A glutamate on an edge of the modelled binding site was its most distinctive residue, a charge among largely hydrophobic neighbours. It belonged to the target, a PqqD family protein from an Oscillospiraceae bacterium, and the binder was an antibody Fv. All structures and binding outcomes here were computed predictions, and none was measured in an assay.

Target sequence: MKLKYEFTVREIMGEYALVPMGESALRLNGMIITNAVGALLCEKLREEAETDELVQAVLDEFEIDEETAKHDVGEFISYLRSAQLLTE

Starting Fv: VH: QVQLVQSGAEVRKPGASVTVSCKTSGYTFTDYFIVWVRQAPGQGLEWMGVILTRSGGTYFAQKFKGRVTLTRDTSTSTVFMELSSLRSDDTAIYYCARNSDSGVIRLLYGTLDFWGQGTLVTVSS VL: DIVMTQSPLSLPVTPGEAASISCRSSQSLVYTDGKNRLDWYLQKPGQSPQLLIYLASNRDTGVPHRFSGSGSGTEFTLKISRVEAEDVGVYYCMQRLSPPTFGQGTKVEIK

The predicted pose of the binder on its target:
């Protein structure tokens, strides 16, 4: 899976805004607010990646348990898929 | 039990400023955004703006940009709304409300699942 | 701004009768996820607003099943299958596709 459109990730004091660029700006009416995990996933999904690779990237970068990492990755991917922002 | 408790009624003269507080309890304060909505006497509801409680970031309806300031104190789980350069048509009940989104994805324009009791601000000469 | 128009603005009902409230938006409220960014709130006399319906058709926790929301795009309806005395108040639709805006409100009252 891979992001269908380009986003800029902007950090504001520990929160992250996914700012749509180009065609995605025409499709999104609201800014998406995420955390450091979501920002990492957005960067990884600029290229093709699978769910288990994304979970591992989160575990490698953050001191969180595997259950939390799987939940956060799953929530993020589920949202992007439902909003038609992923190329499968 | 989620609660949003607002400060008491205020009376001001035109040109002054007012601050309304909104103290939250029963949930993790920084997980949810706080929105401000007002209602002039006998009128409908008007969305004013939102504060991202973790970062302090703020976004406003165009009508209110430049006159409204939203701040928060994470140690007391409290949000503050300041409205400046008051006019008589700012007389209204001001509500704080919680944006229902939490977790890794939170939308700026969210559903308002819990509301404060409202604070009447009266602006009269 | 997206303009929200409600009808009727006043709706007197007899207890036990059905009620229907219409909400129209100046543009489609369908987001990129296929869901309509339209919520319904009830403001009972002397109270703050409370959430009833989110994303056009989903009841909030604890909302009685006599309340139902429907519609898509620019046309939305809130129905109360059997009005009870506790349902009196002003009903507002709110769009949240862009900076949120509310309809004018529909006052439901017992006649």
């Amino acid at each position: 899976m891979k992001l269908k459109y380009e986003f800029t990730v902007r950090e504001i004091m520990g929160e992250y805004a996914l700012v749509p660029m180009g065609e995605s700006a025409l499709r999104l009416n609201g800014m998406i607010i995420t955390n450091a995990v979501g920002a990492l996933l957005c960067e990884k999904l600029r290229e093709e990646a699978e769910t288990d690779e994304l979970v591992q990237a989160v575990l490698d970068e953050f001191e969180i348990d595997e259950e939390t990492a799987k939940h956060d990755v799953g929530e993020f991917i589920s949202y992007l898929r439902s909003a038609q922002l992923l190329t499968e | 039990q989620v609660q949003l408790v607002q400060s008491g009624a205020e009376v001001r003269k035109p040109g002054a400023s007012v601050t309304v507080s909104c103290k939250t309890s029963g949930y993790t304060f920084t997980d949810y955004f706080i929105v401000w909505v007002r209602q002039a006497p006998g009128q409908g509801l008007e969305w004013m703006g939102v504060i991202l409680t973790r970062s302090g970031g703020t976004y406003f309806a165009q009508k209110f940009k430049g006159r409204v300031t939203l701040t928060r104190d994470t140690s007391t789980s409290t949000v503050f709304m300041e409205l400046s350069s008051l006019r008589s048509d700012d007389t209204a009940i001001y509500y704080c409300a919680r944006n229902s989104d939490s977790g890794v994805i939170r939308l700026l324009y969210g559903t308002l699942d819990f509301w404060g009791q409202g604070t009447l601000v009266t602006v009269s000469s | 701004d997206i303009v929200m128009t409600q009808s009727p603005l006043s709706l007197p009902v007899t207890p036990g009768e059905a009620a229907s409230i219409s909400c129209r938006s100046s543009q489609s409220l369908v987001y990129t996820d296929g869901k309509n960014r339209l919520d319904w709130y009830l403001q009972k006399p002397g109270q703050s607003p409370q959430l009833l319906i989110y994303l056009a058709s989903n009841r909030d926790t604890g909302v009685p099943h006599r309340f139902s929301g429907s519609g898509s795009g620019t046309e939305f309806t809130l129905k109360i299958s059997r009005v009870e005395a506790e349902d009196v108040g002003v009903y507002y639709c709110m769009q949240r596709l862009s900076p949120p805006t509310f309809g004018q409100g529909t006052k439901v009252e017992i006649k």

Residues are numbered sequentially along each chain. At the start, heavy-chain CDR-H2 met that glutamate, target E15, while CDR-H3 lay against target I32, I33, F76 and Y79, and the light chain reached target L28, N29 and A83. Each mutant was compared with its parent, the best design up to that point.

## Heavy-chain Y59V

Heavy-chain Y59, in CDR-H2, rested against target M31. Predicted affinity decreased when it became valine, and the parent was kept. The mutant could not be docked with confidence, so I could only suppose that a short, β-branched side chain fell short of the target.

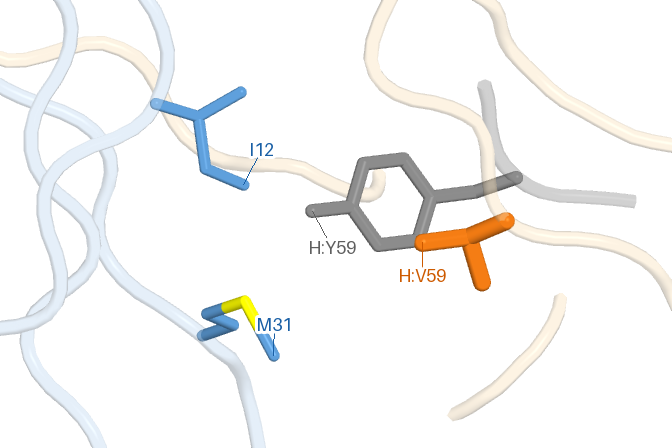
Heavy-chain Y59V beside target I12 and M31, with the old side chain gray, the new one orange and target residues blue. Dashes in these pictures mark polar contacts in a single prediction; the description keeps to bonds found in a majority of the models.

## Heavy-chain V104F + I105V + light-chain Y31F

In CDR-H3, heavy-chain V104 touched target E75 and F76, its backbone hydrogen-bonding to T34 and E75, and heavy-chain I105 met target I32, F76 and Y79. Light-chain Y31 lay on target L28. The computed effect on affinity was beneficial, and this mutant became the parent.

Heavy-chain F104 kept the T34 bond and spread over target N35, V37, D72, E75 and F76, while heavy-chain V105 retained F76 and Y79. Light-chain F31 only grazed target L28, and heavy-chain L108 gained a main-chain hydrogen bond with target M31. The ring at 104 plausibly buried more surface, though no substitution could take the credit alone.

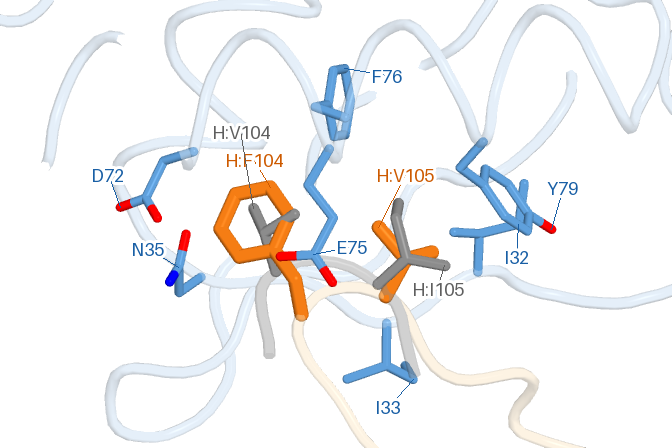
Heavy-chain V104F + I105V among target I32, N35, D72, E75, F76 and Y79.

## Heavy-chain L52H + S55R + light-chain R96H

Heavy-chain L52 touched target E15 and I33, and heavy-chain S55 touched target M13 and hydrogen-bonded to E15. Light-chain R96 had no lasting contact. The mutant was modelled as a far better binder and replaced the parent.

Heavy-chain H52 hydrogen-bonded to target E15 and touched M13, and heavy-chain R55 bonded to the backbone of target G14. Light-chain H96 still had no steady partner. Heavy-chain F33, V50 and Y59 closed around target M13, while heavy-chain R106 lost its salt bridge to E15. Enclosing the methionine while still satisfying the carboxylate probably outweighed that loss.

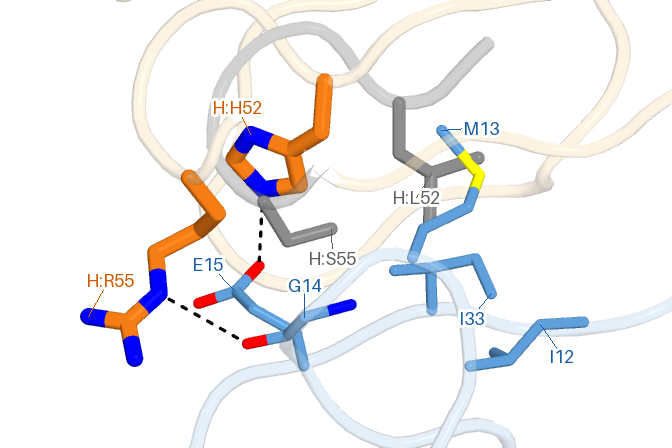
Heavy-chain L52H + S55R near target M13, G14, E15 and I33.

## Heavy-chain H52L + L107F + light-chain T32A

Heavy-chain H52 held target M13 and E15, and heavy-chain L107 lay on target G30 and I32. Light-chain T32 hydrogen-bonded to the backbone of target A83 and touched L85. The mutant was predicted to bind much less tightly and was dropped. No reliable complex emerged. Removing two hydrogen-bonding side chains may have hurt, as may the bulkier ring.

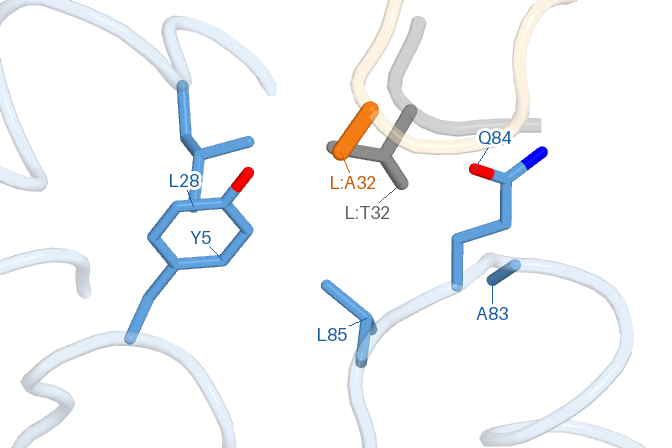
Light-chain T32A near target A83, Q84 and L85.

## Heavy-chain F104V + light-chain F31Y + T32V

Heavy-chain F104 covered target N35, D72, E75 and F76. Light-chain F31 now touched target N29 and I32, and light-chain T32 held target A83 and L85. Binding was expected to be far weaker, so the parent stood.

Heavy-chain V104 reached only target E75. Light-chain Y31 bonded to the backbone of target G30, and light-chain V32 moved to target Y5 and P20. The new bond apparently could not offset the lost packing and lost A83 bond.

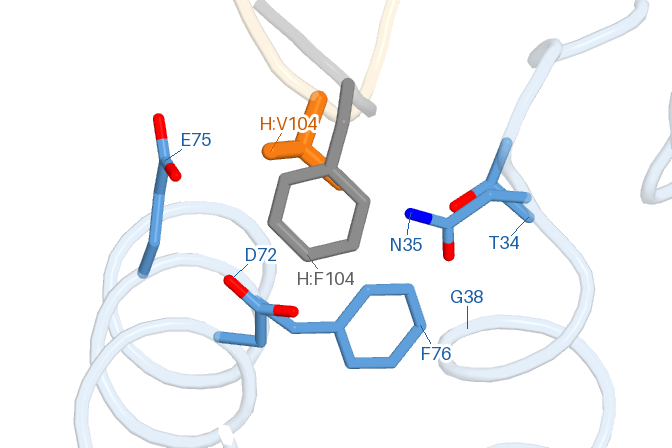
Heavy-chain F104V against target T34, N35, D72, E75 and F76.

## Heavy-chain I51V + light-chain T32V + D33P

Heavy-chain I51 only brushed target M13, while light-chain T32 and D33 both met target A83. Computed affinity fell sharply, and the parent was retained. Heavy-chain V51 remained marginal. Light-chain V32 touched target A83 without a hydrogen bond, and light-chain P33 shifted to target Q84. Losing the hydroxyl or stiffening CDR-L1 with proline could each have contributed.

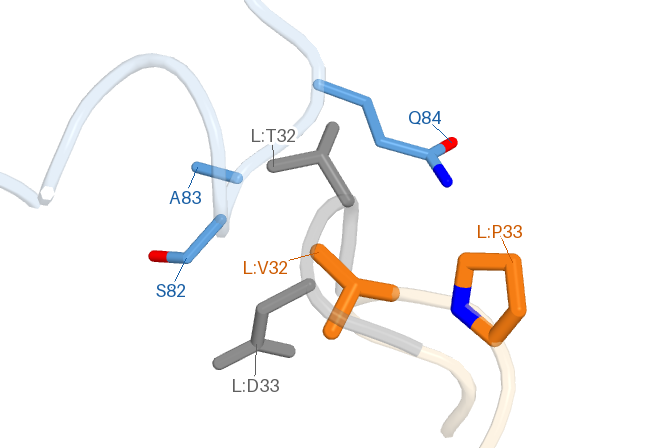
Light-chain T32V + D33P near target S82, A83 and Q84, with the old binder laid onto the new pose.

## Heavy-chain V105W

Heavy-chain V105 sat against target T34, F76 and Y79. The predicted effect of tryptophan on affinity was strongly detrimental, and it was not kept. The mutant had no trustworthy pose. A site that had housed isoleucine and valine was probably too tight for an indole.

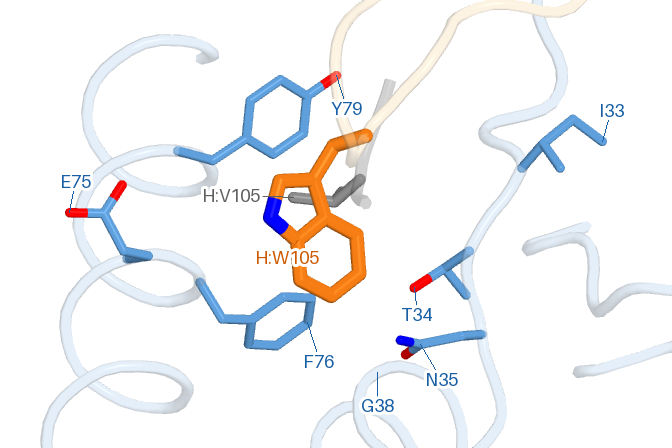
Heavy-chain V105W near target T34, F76 and Y79.

## Light-chain L97R

Light-chain L97, in CDR-L3, leaned on target N29. The arginine mutant was computed to be a far worse binder and was set aside. Light-chain R97 hydrogen-bonded to the backbones of target R27 and G30, but light-chain F31 lost target N29 and I32, and heavy-chain L107 lost G30. The long, charged side chain seemed to win its bonds by displacing neighbouring packing.

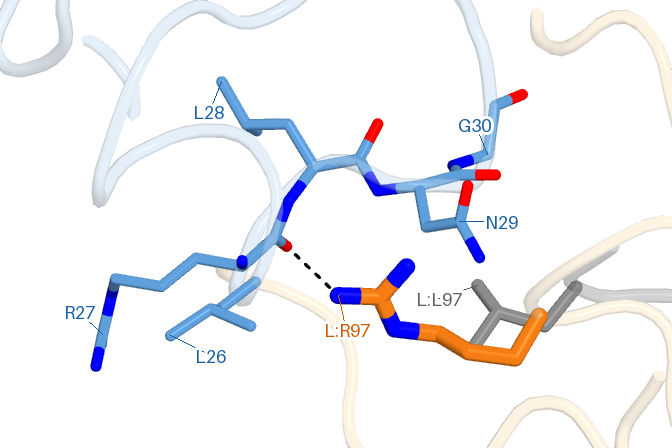
Light-chain L97R along target R27, L28, N29 and G30.

## Heavy-chain Y59L

By now heavy-chain Y59 touched target I12 and M13. With leucine there, the Fv was predicted to bind more tightly, and this became the parent. Heavy-chain L59 touched the same pair, and heavy-chain L107 and L108 each shed a contact, so the contacts did not explain the gain. Leucine may have fitted this aliphatic patch better than tyrosine while reaching further than valine, although valine was tried in a different parent.

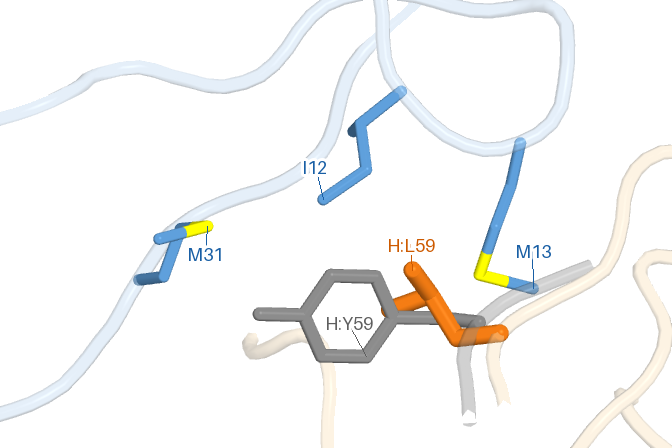
Heavy-chain Y59L beside target I12, M13 and M31.

## Heavy-chain I51V + light-chain F31H + D33L

Heavy-chain I51 skimmed target M13, light-chain F31 lay on target G30 and I32, and light-chain D33 touched target A83. Much weaker binding was predicted, leaving the parent in place.

Light-chain H31 bonded to the backbone of target N29 but left I32. Heavy-chain V51 and light-chain L33 kept the old contacts, while light-chain T32 lost its bond to target A83. I suspected that CDR-L1 had become less well seated.

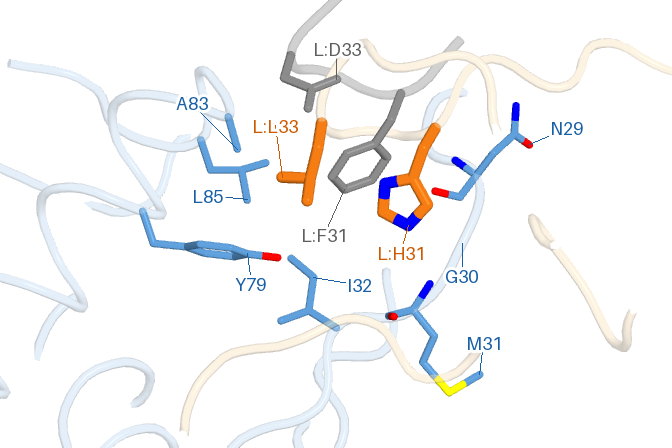
Light-chain F31H + D33L near target N29, G30, I32 and A83.

## Heavy-chain R55V

Heavy-chain R55 lay along target G14 and E15. Modelled affinity was maintained with valine, and the parent kept its arginine. Heavy-chain V55 touched the same two residues, suggesting that a positive charge here added little despite the nearby glutamate.

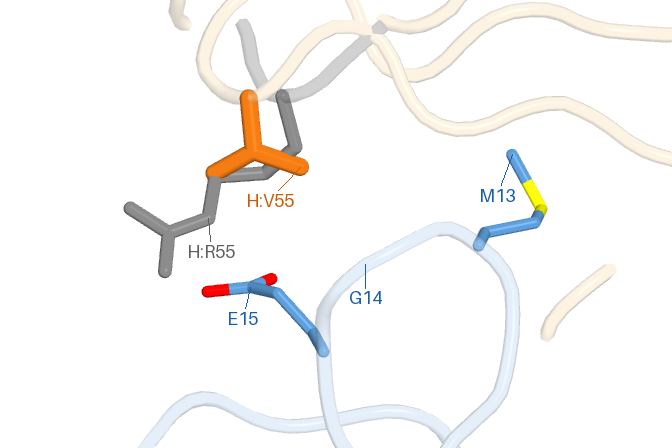
Heavy-chain R55V beside target M13, G14 and E15.

## Light-chain D33T

Light-chain D33 touched only target A83. The computed effect of threonine on affinity was detrimental, so aspartate stayed. Light-chain T33 still touched A83, and across the interface heavy-chain F33 lost target M13 while heavy-chain L108 gained it. These shifts offered no clear explanation.

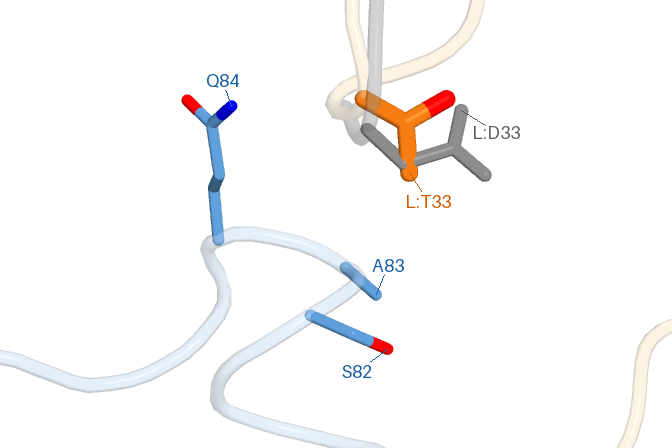
Light-chain D33T near target S82, A83 and Q84.

## Heavy-chain H52L + R55S + L59Y

These substitutions restored the starting CDR-H2, replacing heavy-chain residues that together covered target I12 through E15. The mutant was predicted to be a far worse binder and was discarded. Heavy-chain S55 again hydrogen-bonded to target E15 and the heavy-chain R106 salt bridge returned, but heavy-chain F33, V50 and positions 52 and 59 all lost target M13. Enclosing the methionine appeared to matter more than adding bonds to the glutamate.

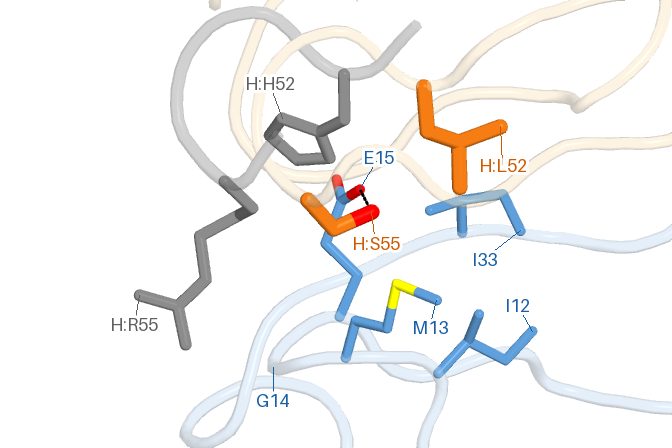
Heavy-chain H52L + R55S near target M13, G14, E15 and I33.

## Heavy-chain H52L

Heavy-chain H52 touched target M13 and hydrogen-bonded to E15. With leucine as the only change, the Fv was expected to bind less tightly, and histidine was retained. Heavy-chain L52 touched E15 but could not bond to it, heavy-chain F33 and V50 lost target M13, and heavy-chain L59 lost I12. The imidazole therefore seemed both to satisfy the carboxylate and to organise the packing around the methionine.

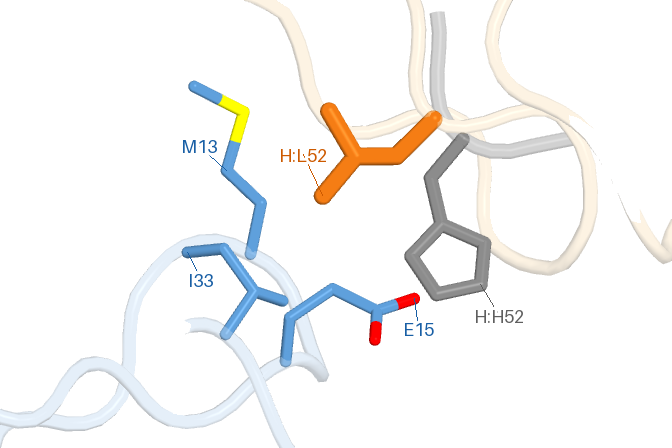
Heavy-chain H52L among target M13, E15 and I33.

## Heavy-chain F33D

Heavy-chain F33, in CDR-H1, touched target M13 and I33. Predicted binding with aspartate was on par with the parent, which was kept. Heavy-chain D33 scarcely reached target M13, heavy-chain L108 lost target M31, and heavy-chain L107 regained I32. The ring was apparently dispensable, though the contacts did not show why.

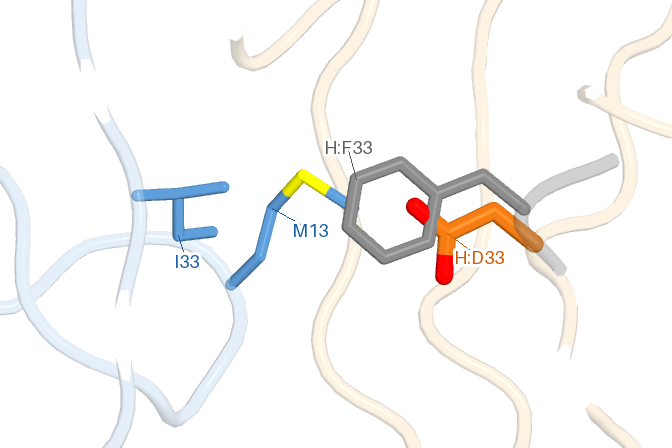
Heavy-chain F33D beside target M13 and I33.

## What the predictions favored

The best design carried heavy-chain L52H + S55R + Y59L + V104F + I105V and light-chain Y31F + R96H. It was predicted to bind far better than the starting Fv, with a confidently modelled interface.

Final Fv: VH: QVQLVQSGAEVRKPGASVTVSCKTSGYTFTDYFIVWVRQAPGQGLEWMGVIHTRRGGTLFAQKFKGRVTLTRDTSTSTVFMELSSLRSDDTAIYYCARNSDSGFVRLLYGTLDFWGQGTLVTVSS VL: DIVMTQSPLSLPVTPGEAASISCRSSQSLVFTDGKNRLDWYLQKPGQSPQLLIYLASNRDTGVPHRFSGSGSGTEFTLKISRVEAEDVGVYYCMQHLSPPTFGQGTKVEIK

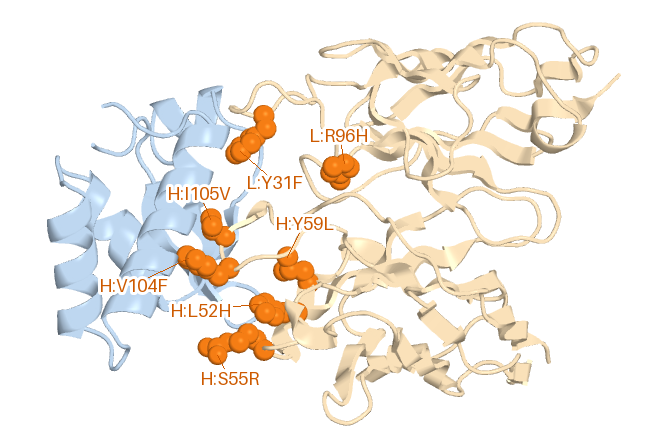
The final complex, with the target pale blue, the binder pale orange and side chains that differ from the start as orange spheres.

Around target I12, M13 and E15, the predictions favored histidine at heavy-chain 52, to bond to the glutamate and flank the methionine, and leucine at heavy-chain 59. Heavy-chain 33 and 55 each tolerated a very different side chain.

Against target F76 and Y79, they favored a compact aliphatic residue at heavy-chain 105, beside a phenylalanine at 104 that was never tested alone. Heavy-chain R106 and L108 anchored CDR-H3 through main-chain bonds to target I33 and M31.

In the light chain, they favored leucine at 97 against target N29 and G30, and aspartate at 33. Phenylalanine at 31 and a threonine at 32 bonded to target A83 also appeared useful, though only combined substitutions tested them.

The predictions argued against tryptophan at heavy-chain 105, leucine at heavy-chain 52, valine at heavy-chain 59 in the starting design, arginine at light-chain 97 and threonine at light-chain 33. More generally, new hydrogen bonds were disfavored when they came at the cost of close packing.